# Fitting a helical minibinder to a HigA antidote protein

The chemical problem at this site was a mixed surface, with aliphatic and aromatic side chains lying close to charged ones. Covering such a surface means displacing water from the greasy parts without stranding polar groups that have no partner. The target was a HigA family addiction module antidote protein from Actinomycetes, and the binder was an 84-residue minibinder.

Target sequence: MSQYRLAQATGLPQTRISEIVRGRRSITTDTALRLSRALGVDDRFWINIQTDYDLEVARDQHADDLSRVVLLVAG

Starting design: MEEEEELAEIEAMFSVGEKLLSPEEFKRIRDRHPEIFKLAIQFVKNMRKKGLSKPTERRIFRRLKKNLLEAFAEQLKKEFEKAQ

Computed backbone of the complex, before any changes:
Amino acid sequence: MSQYRLAQATGLPQTRISEIVRGRRSITTDTALRLSRALGVDDRFWINIQTDYDLEVARDQHADDLSRVVLLVAG
Amino acid sequence: MEEEEELAEIEAMFSVGEKLLSPEEFKRIRDRHPEIFKLAIQFVKNMRKKGLSKPTERRIFRRLKKNLLEAFAEQLKKEFEKAQ
Repeated sequence: MSQYRLAQATGLPQTRISEIVRGRRSITTDTALRLSRALGVDDRFWINIQTDYDLEVARDQHADDLSRVVLLVAG
Repeated sequence: MEEEEELAEIEAMFSVGEKLLSPEEFKRIRDRHPEIFKLAIQFVKNMRKKGLSKPTERRIFRRLKKNLLEAFAEQLKKEFEKAQ
């Protein structure tokens, strides 16, 4: 599929799609919903992929600071 | 081709990992939704360029595979079953 067809189907600028495909831009919620609808998958599909990526990267990059976060005792 | 090699790598990930789909089931989903797998391949390529640690890379791959399988497992069930 061309990036042009995807831009037309989603209503997104072709430059934004190019940046996402090239890894230069994160997928926002609005973009994720549009991509999911255009590609015929669940609305959560692209949101989950971007969130999982961001989560794992953040865990790796901020491991020391996160290890200092205190667990609140339930009770 | 380079695209086919990367697609085969993603396919191997789905076949070996959680074993939620057979290779045959994965092939059907891939053939019906080629655009989604092309985007997933580009996502994997871009992630590998960032130089993440291997454990982090493996966790991201595992989550990507799970998300793709979950997105399409329901679709496959609807094709073979008329539940509801």

All structures and binding effects described here were predicted by computer, and none was measured. A script chose the substitutions, and each mutant was built on and compared with the incumbent, the best design up to that point. Substitutions always refer to the binder.

## Along the binder's second helix

The pair E35M and I36K was a predicted loss for binding. It exchanged an acid for a flexible hydrophobic side chain, and the neighbouring hydrophobic residue for a base. Neither this mutant nor the starting design could be placed reliably on the target, so no contacts explained the result.

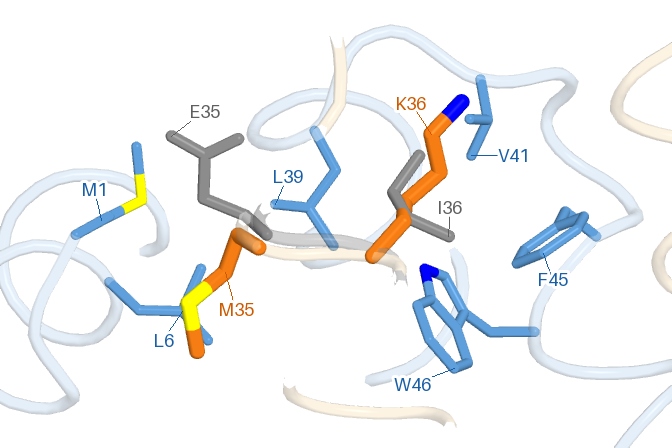
E35M and I36K near target L6, L39, F45 and W46, with old side chains in gray, new ones in orange and target residues in blue. Dashes in these pictures mark polar contacts in a single prediction; the text follows the consensus of the predictions, so the two can differ.

With N46Y installed, the design was expected to be an inferior binder. A small amide farther along the helix became a bulky aromatic ring, but the binding geometry remained uncertain, and so did the cause.

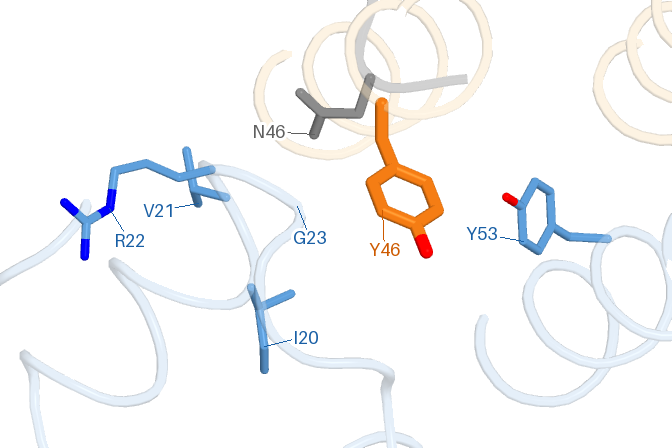
N46Y with target I20, V21, R22, G23 and Y53.

Binding after E35L was predicted to be stronger. The binder now had a well-defined placement, with its new leucine against target S2 and L39. Glutamate is costly to strip of water beside a hydrocarbon side chain, whereas leucine benefits from burial, which probably explained the gain. This mutant became the incumbent.

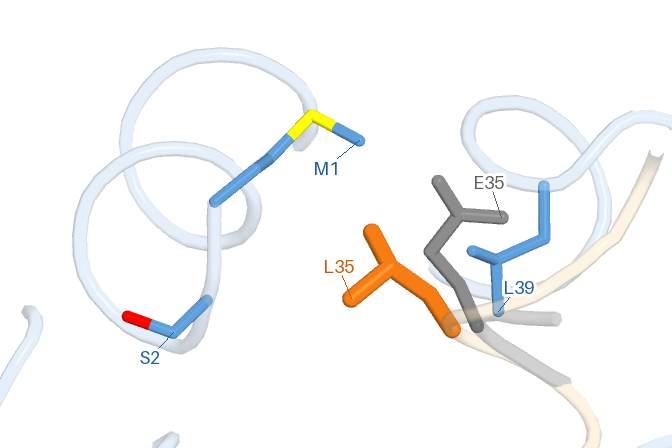
E35L with target M1, S2 and L39.

## The surface shared by helices 2 and 3

Against the incumbent, I36Y with I60K was computed to bind far more weakly. Binder I36 on helix 2 had rested on target L39 and F45, and binder I60 on helix 3 had lain against target Y53 and E56. The mutant could no longer be positioned with confidence. Tyrosine may have been too large for the first site, or lysine too polar for the second, and the pairing left the blame unassigned.

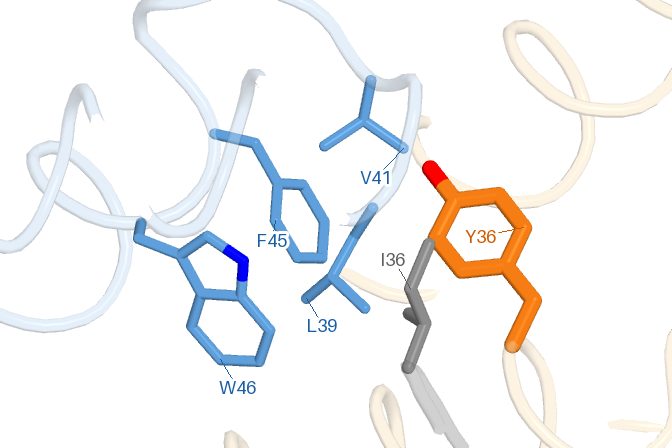
I36Y, overlaid on the earlier design's pose, with target L39, V41, F45 and W46.

The complex with the L64E mutant was modelled as much less tight than the incumbent's. Binder L64 on helix 3 had contacted target I49, and with glutamate there the binding geometry became uncertain. An isoleucine offers a carboxylate nothing in return for its lost water, so this position probably needed to stay nonpolar.

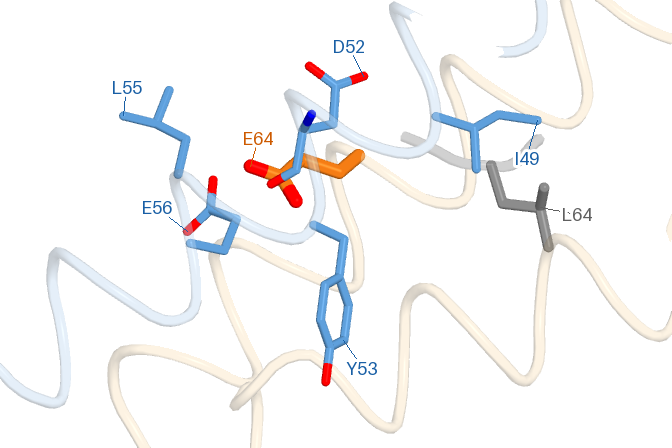
L64E, overlaid on the earlier design's pose, with target I49, D52, Y53 and E56.

## Opposite target I20 and V21

F26Q together with Q42G was a large predicted gain for binding. Both lay in helix 2, where position 26 made no lasting contact with the target before or after. Binder Q42 had leaned on target V21, while the glycine only grazed target I20, V21 and G23. New contacts appeared between binder R32 and target L39, binder L35 and target Q3, and binder K38 and target V21, although binder A71 left target V41.

Removing the glutamine side chain may have let the helix settle closer, enough to offset glycine's usual cost to helix stability. An indirect effect of F26Q could not be excluded. Both substitutions were carried forward alongside E35L.

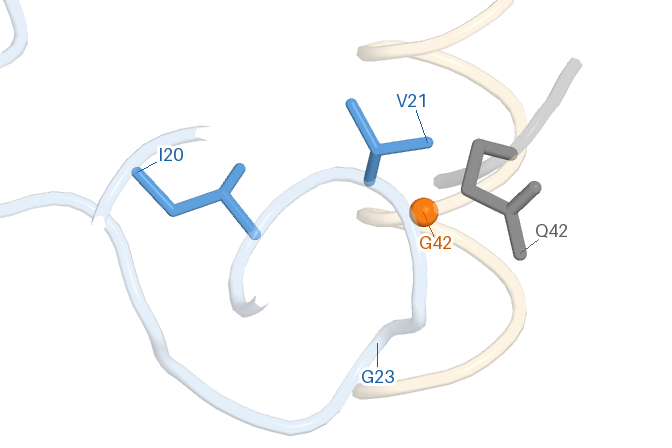
Q42G with target I20, V21 and G23.

With K38R and L39I installed, the design was predicted to be a far poorer binder. Arginine at binder position 38 kept the lysine's contact with target V21. Binder L39 had sat among target I20, V21, L35 and W46, whereas isoleucine reached only target L35 and W46. Binder I36 also picked up target W46. Isoleucine branches nearer the backbone and fills a cavity differently, but its narrower reach could not be separated from the effect of K38R.

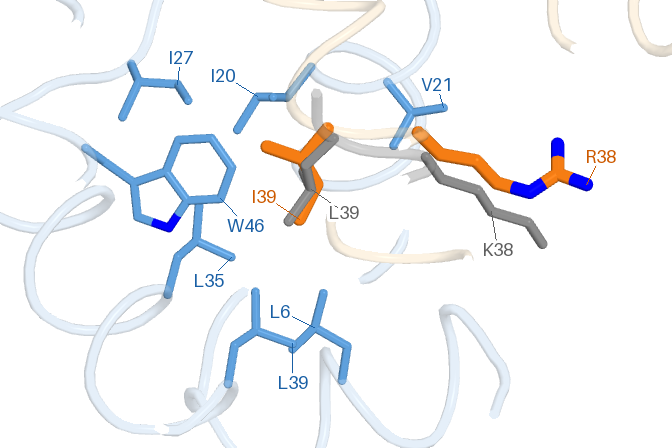
L39I and K38R with target I20, V21, L35 and W46 among the surrounding residues.

## Helix 3 along target F45 to D52

Predicted binding after N67R and A71P was much weaker. Binder N67 had only brushed target F45, N48 and I49, while arginine lay against target N48 and I49 and formed a salt bridge with target D52. Proline kept the alanine's contact with target F45. Elsewhere, binder L35 and I36 gained contacts, but binder R32 lost target L39 and binder L68 lost target F45. Proline cannot donate a helical backbone hydrogen bond, which made it a plausible culprit, though it was not tested alone.

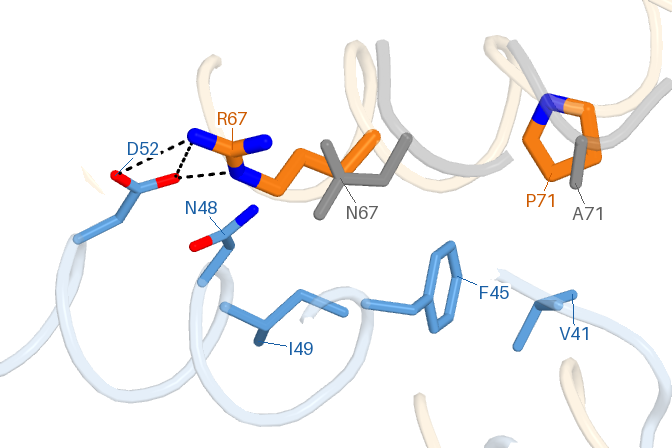
N67R and A71P with target V41, F45, N48, I49 and D52.

Compared with the incumbent, G42S plus N67R came out far weaker in the prediction. The arginine again paired with target D52, and serine pressed on target V21, which glycine had scarcely met. Binder L35 exchanged target S2 and Q3 for M1, binder I36 gained target F45, and binder K49 lost its hydrogen bond to the backbone of target G23. Even a small side chain at position 42 may have shifted helix 2, although N67R could equally have carried the cost.

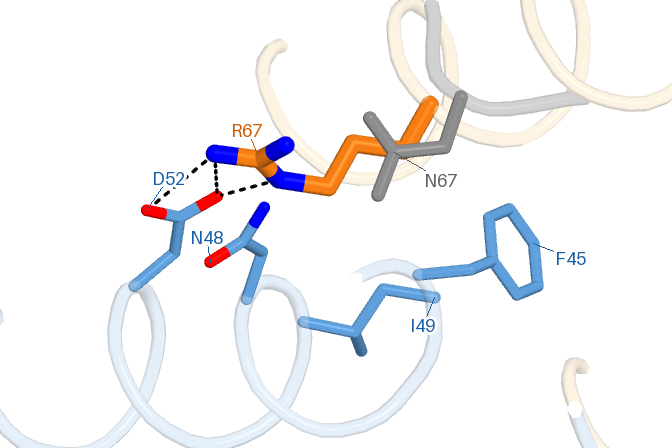
N67R with target F45, N48, I49 and D52.

The mutant carrying I36V and N67R was computed to hold the target much less tightly than the incumbent did. Binder I36 had touched target L39, and valine added target F45 and W46. The arginine lay along target N48, I49 and D52 and formed its salt bridge, but binder R63 lost its own bridge to that aspartate. Binder R32 also left target L39, while binder L35 and L52 gained contacts. The new ion pair thus seemed to replace an existing one, and the extra contacts brought no net benefit.

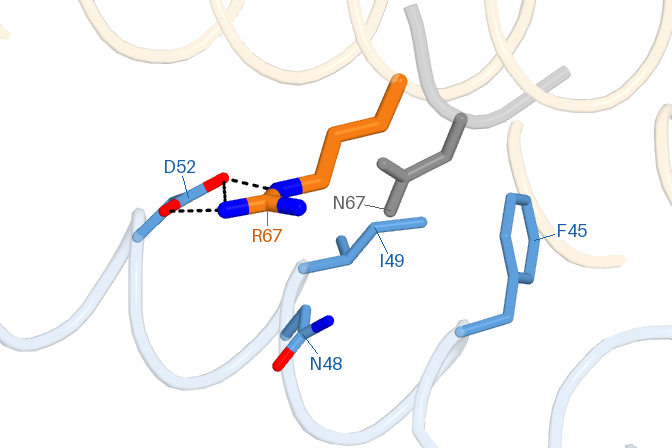
N67R beside target N48, I49 and D52, with target F45 also drawn.

## The face of helix 2 toward target L6 and W46

D31E with L35K was a large predicted loss for binding. Binder position 31 stayed marginal, skimming target M1 instead of R5. Binder L35 had nestled against target S2, Q3, L6 and L39, and lysine met target M1, L6 and L39. Placing a charge beside those leucines was the likelier problem, consistent with leucine's earlier advantage over glutamate here.

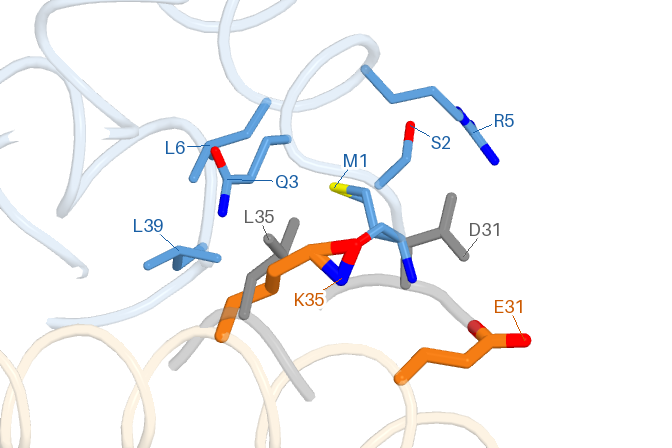
L35K and D31E with target M1, S2, Q3, R5, L6 and L39.

With F43Q installed, the design was expected to be an inferior binder. The phenylalanine had lain against target I49 and Y53. Glutamine contacted target I27, W46 and I49 and hydrogen-bonded to the backbone of target W46. Binder I36, V44 and N46 gained contacts, but binder K49, K50 and L68 lost theirs with target G23, Y53 and F45, respectively. The new hydrogen bond apparently did not repay the removal of an aromatic ring from largely hydrophobic surroundings.

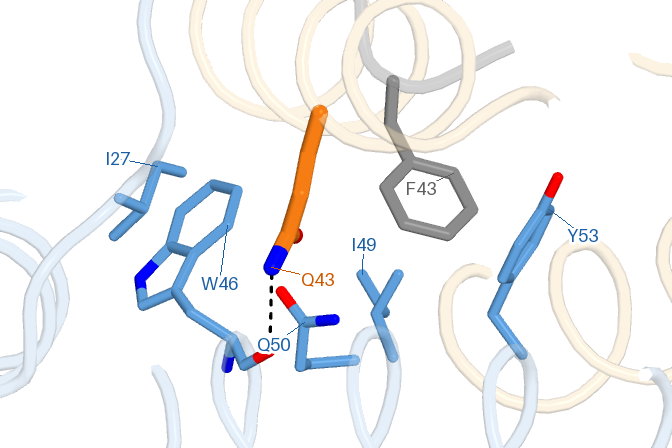
F43Q with target I27, W46, I49, Q50 and Y53.

Binding after L39D and L68R was modelled as far weaker. Binder L39 had occupied the cluster of target I20, V21, L35 and W46, and binder L68 on helix 3 had touched target F45. With both leucines replaced by charged residues, no reliable placement emerged. Burying aspartate in that cluster looked especially costly, though the arginine may have contributed.

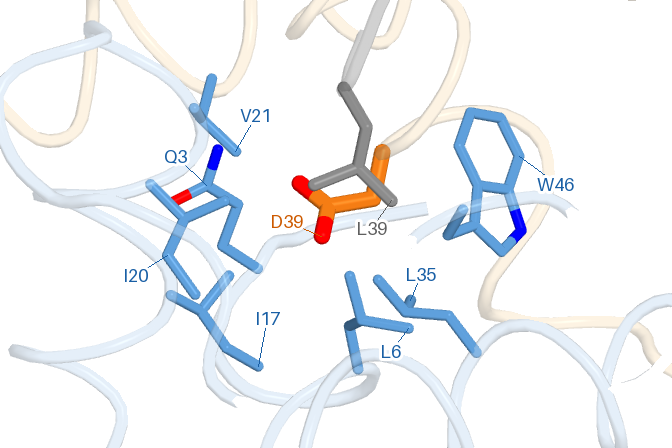
L39D with target L6, I17, I20, V21, L35 and W46.

## Around target D52 and R22

R63K against the incumbent was about equivalent in predicted binding. Binder R63 on helix 3 had rested on target D52 and formed salt bridges with target D52 and E56. Lysine stayed against the aspartate without either bridge. A positive charge near this acidic patch may have sufficed, since exposed ion pairs compete with water and often add little. The incumbent kept its arginine.

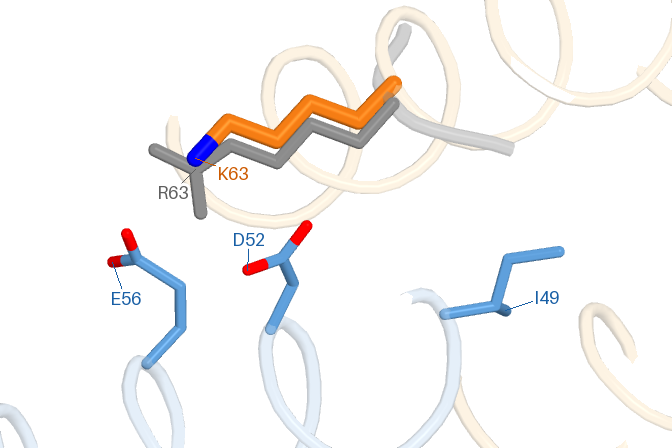
R63K with target I49, D52 and E56.

The complex with the L39I and K45R mutant was predicted to be tighter than the incumbent's. On helix 2, binder K45 had made only glancing contact with target R22 and G23, whereas arginine settled against target R22. Arginines can stack despite their like charges, which may have helped. Binder I39 retained target I20, L35 and W46 but gave up V21. Binder I36 gained target W46 and binder F43 gained target I27 and W46, while binder K50 and L68 left target Y53 and F45, respectively.

L39I had fared badly on this same incumbent when paired with K38R, so the partner substitution evidently mattered. Whether isoleucine helped or was merely tolerated remained open. Both L39I and K45R were carried forward.

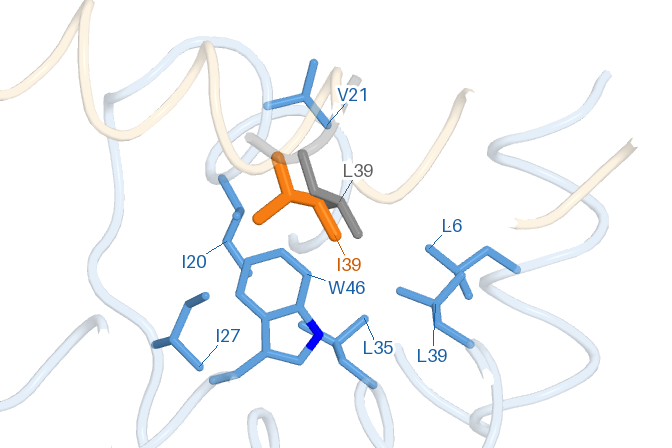
L39I with target I20, V21, I27, L35 and W46.

Repeated on the new incumbent, I36V with N67R was a predicted loss for binding. Valine added target F45 to the isoleucine's contacts with target L39 and W46. Binder N67 had touched target I49, and arginine added target N48 and the bridge to target D52. Binder R63 again surrendered that bridge, this time gaining one with target E56. Binder R32 left target L39, and the backbone of binder N46 lost its hydrogen bond to target Y53. Competition for the aspartate was again plausible, but the valine's share was unknown.

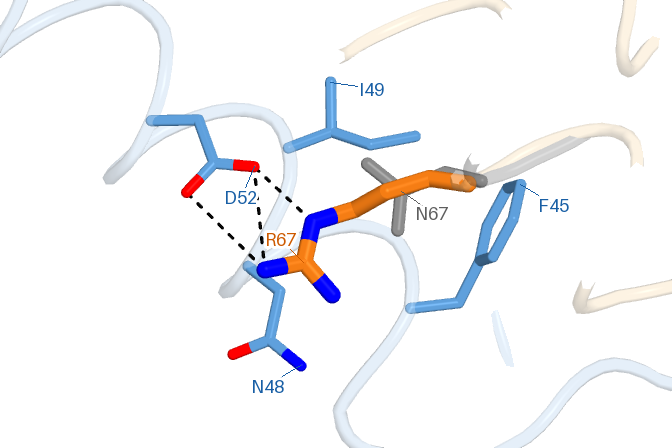
N67R shown against target F45, N48, I49 and D52.

## The interface as a whole

The best design carried F26Q, E35L, L39I, Q42G and K45R. It had a confidently modelled interface and was predicted to bind far better than the start.

Final sequence: MEEEEELAEIEAMFSVGEKLLSPEEQKRIRDRHPLIFKIAIGFVRNMRKKGLSKPTERRIFRRLKKNLLEAFAEQLKKEFEKAQ

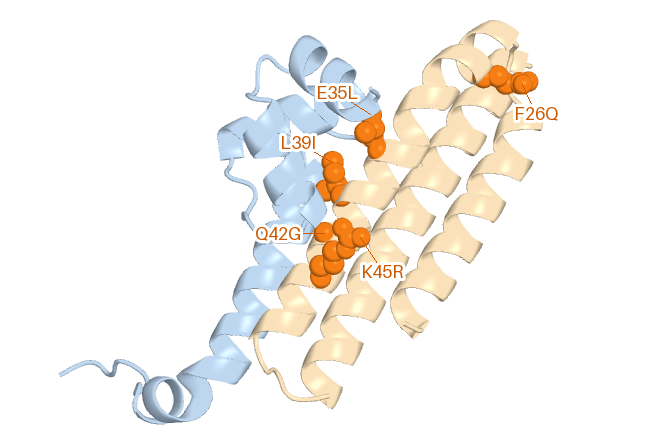
The whole final complex, with the target in pale blue, the binder in pale orange and side chains that differ from the start as orange spheres.

The predictions favored a hydrophobic stripe on binder helix 2. It comprised leucine at 35 against target L6 and L39, isoleucine at 36, leucine or isoleucine at 39 against target I20, L35 and W46, and phenylalanine at 43 among target I27, W46, I49 and Y53. Binder I60 and L64 extended that surface from helix 3. Single substitutions supported the choices at 35, 43 and 64, while the evidence for the others, and for glycine at 42 and arginine at 45, came only from pairs.

Around that core, the favored design offered polar partners. Binder position 63 accepted either arginine or lysine beside target D52. Binder N46 hydrogen-bonded to target G23 and Y53. Binder S53 and T56 bonded to target D60, and binder R59 paired with target E56, although those positions were never varied.

The predictions argued against charged or polar residues in the hydrophobic stripe and, less directly, against added bulk at binder positions 36 and 42, arginine at 38 and proline in helix 3. Every mutant containing N67R also fell behind despite its new salt bridge. For this target, they favored preserving close nonpolar packing over collecting extra polar contacts.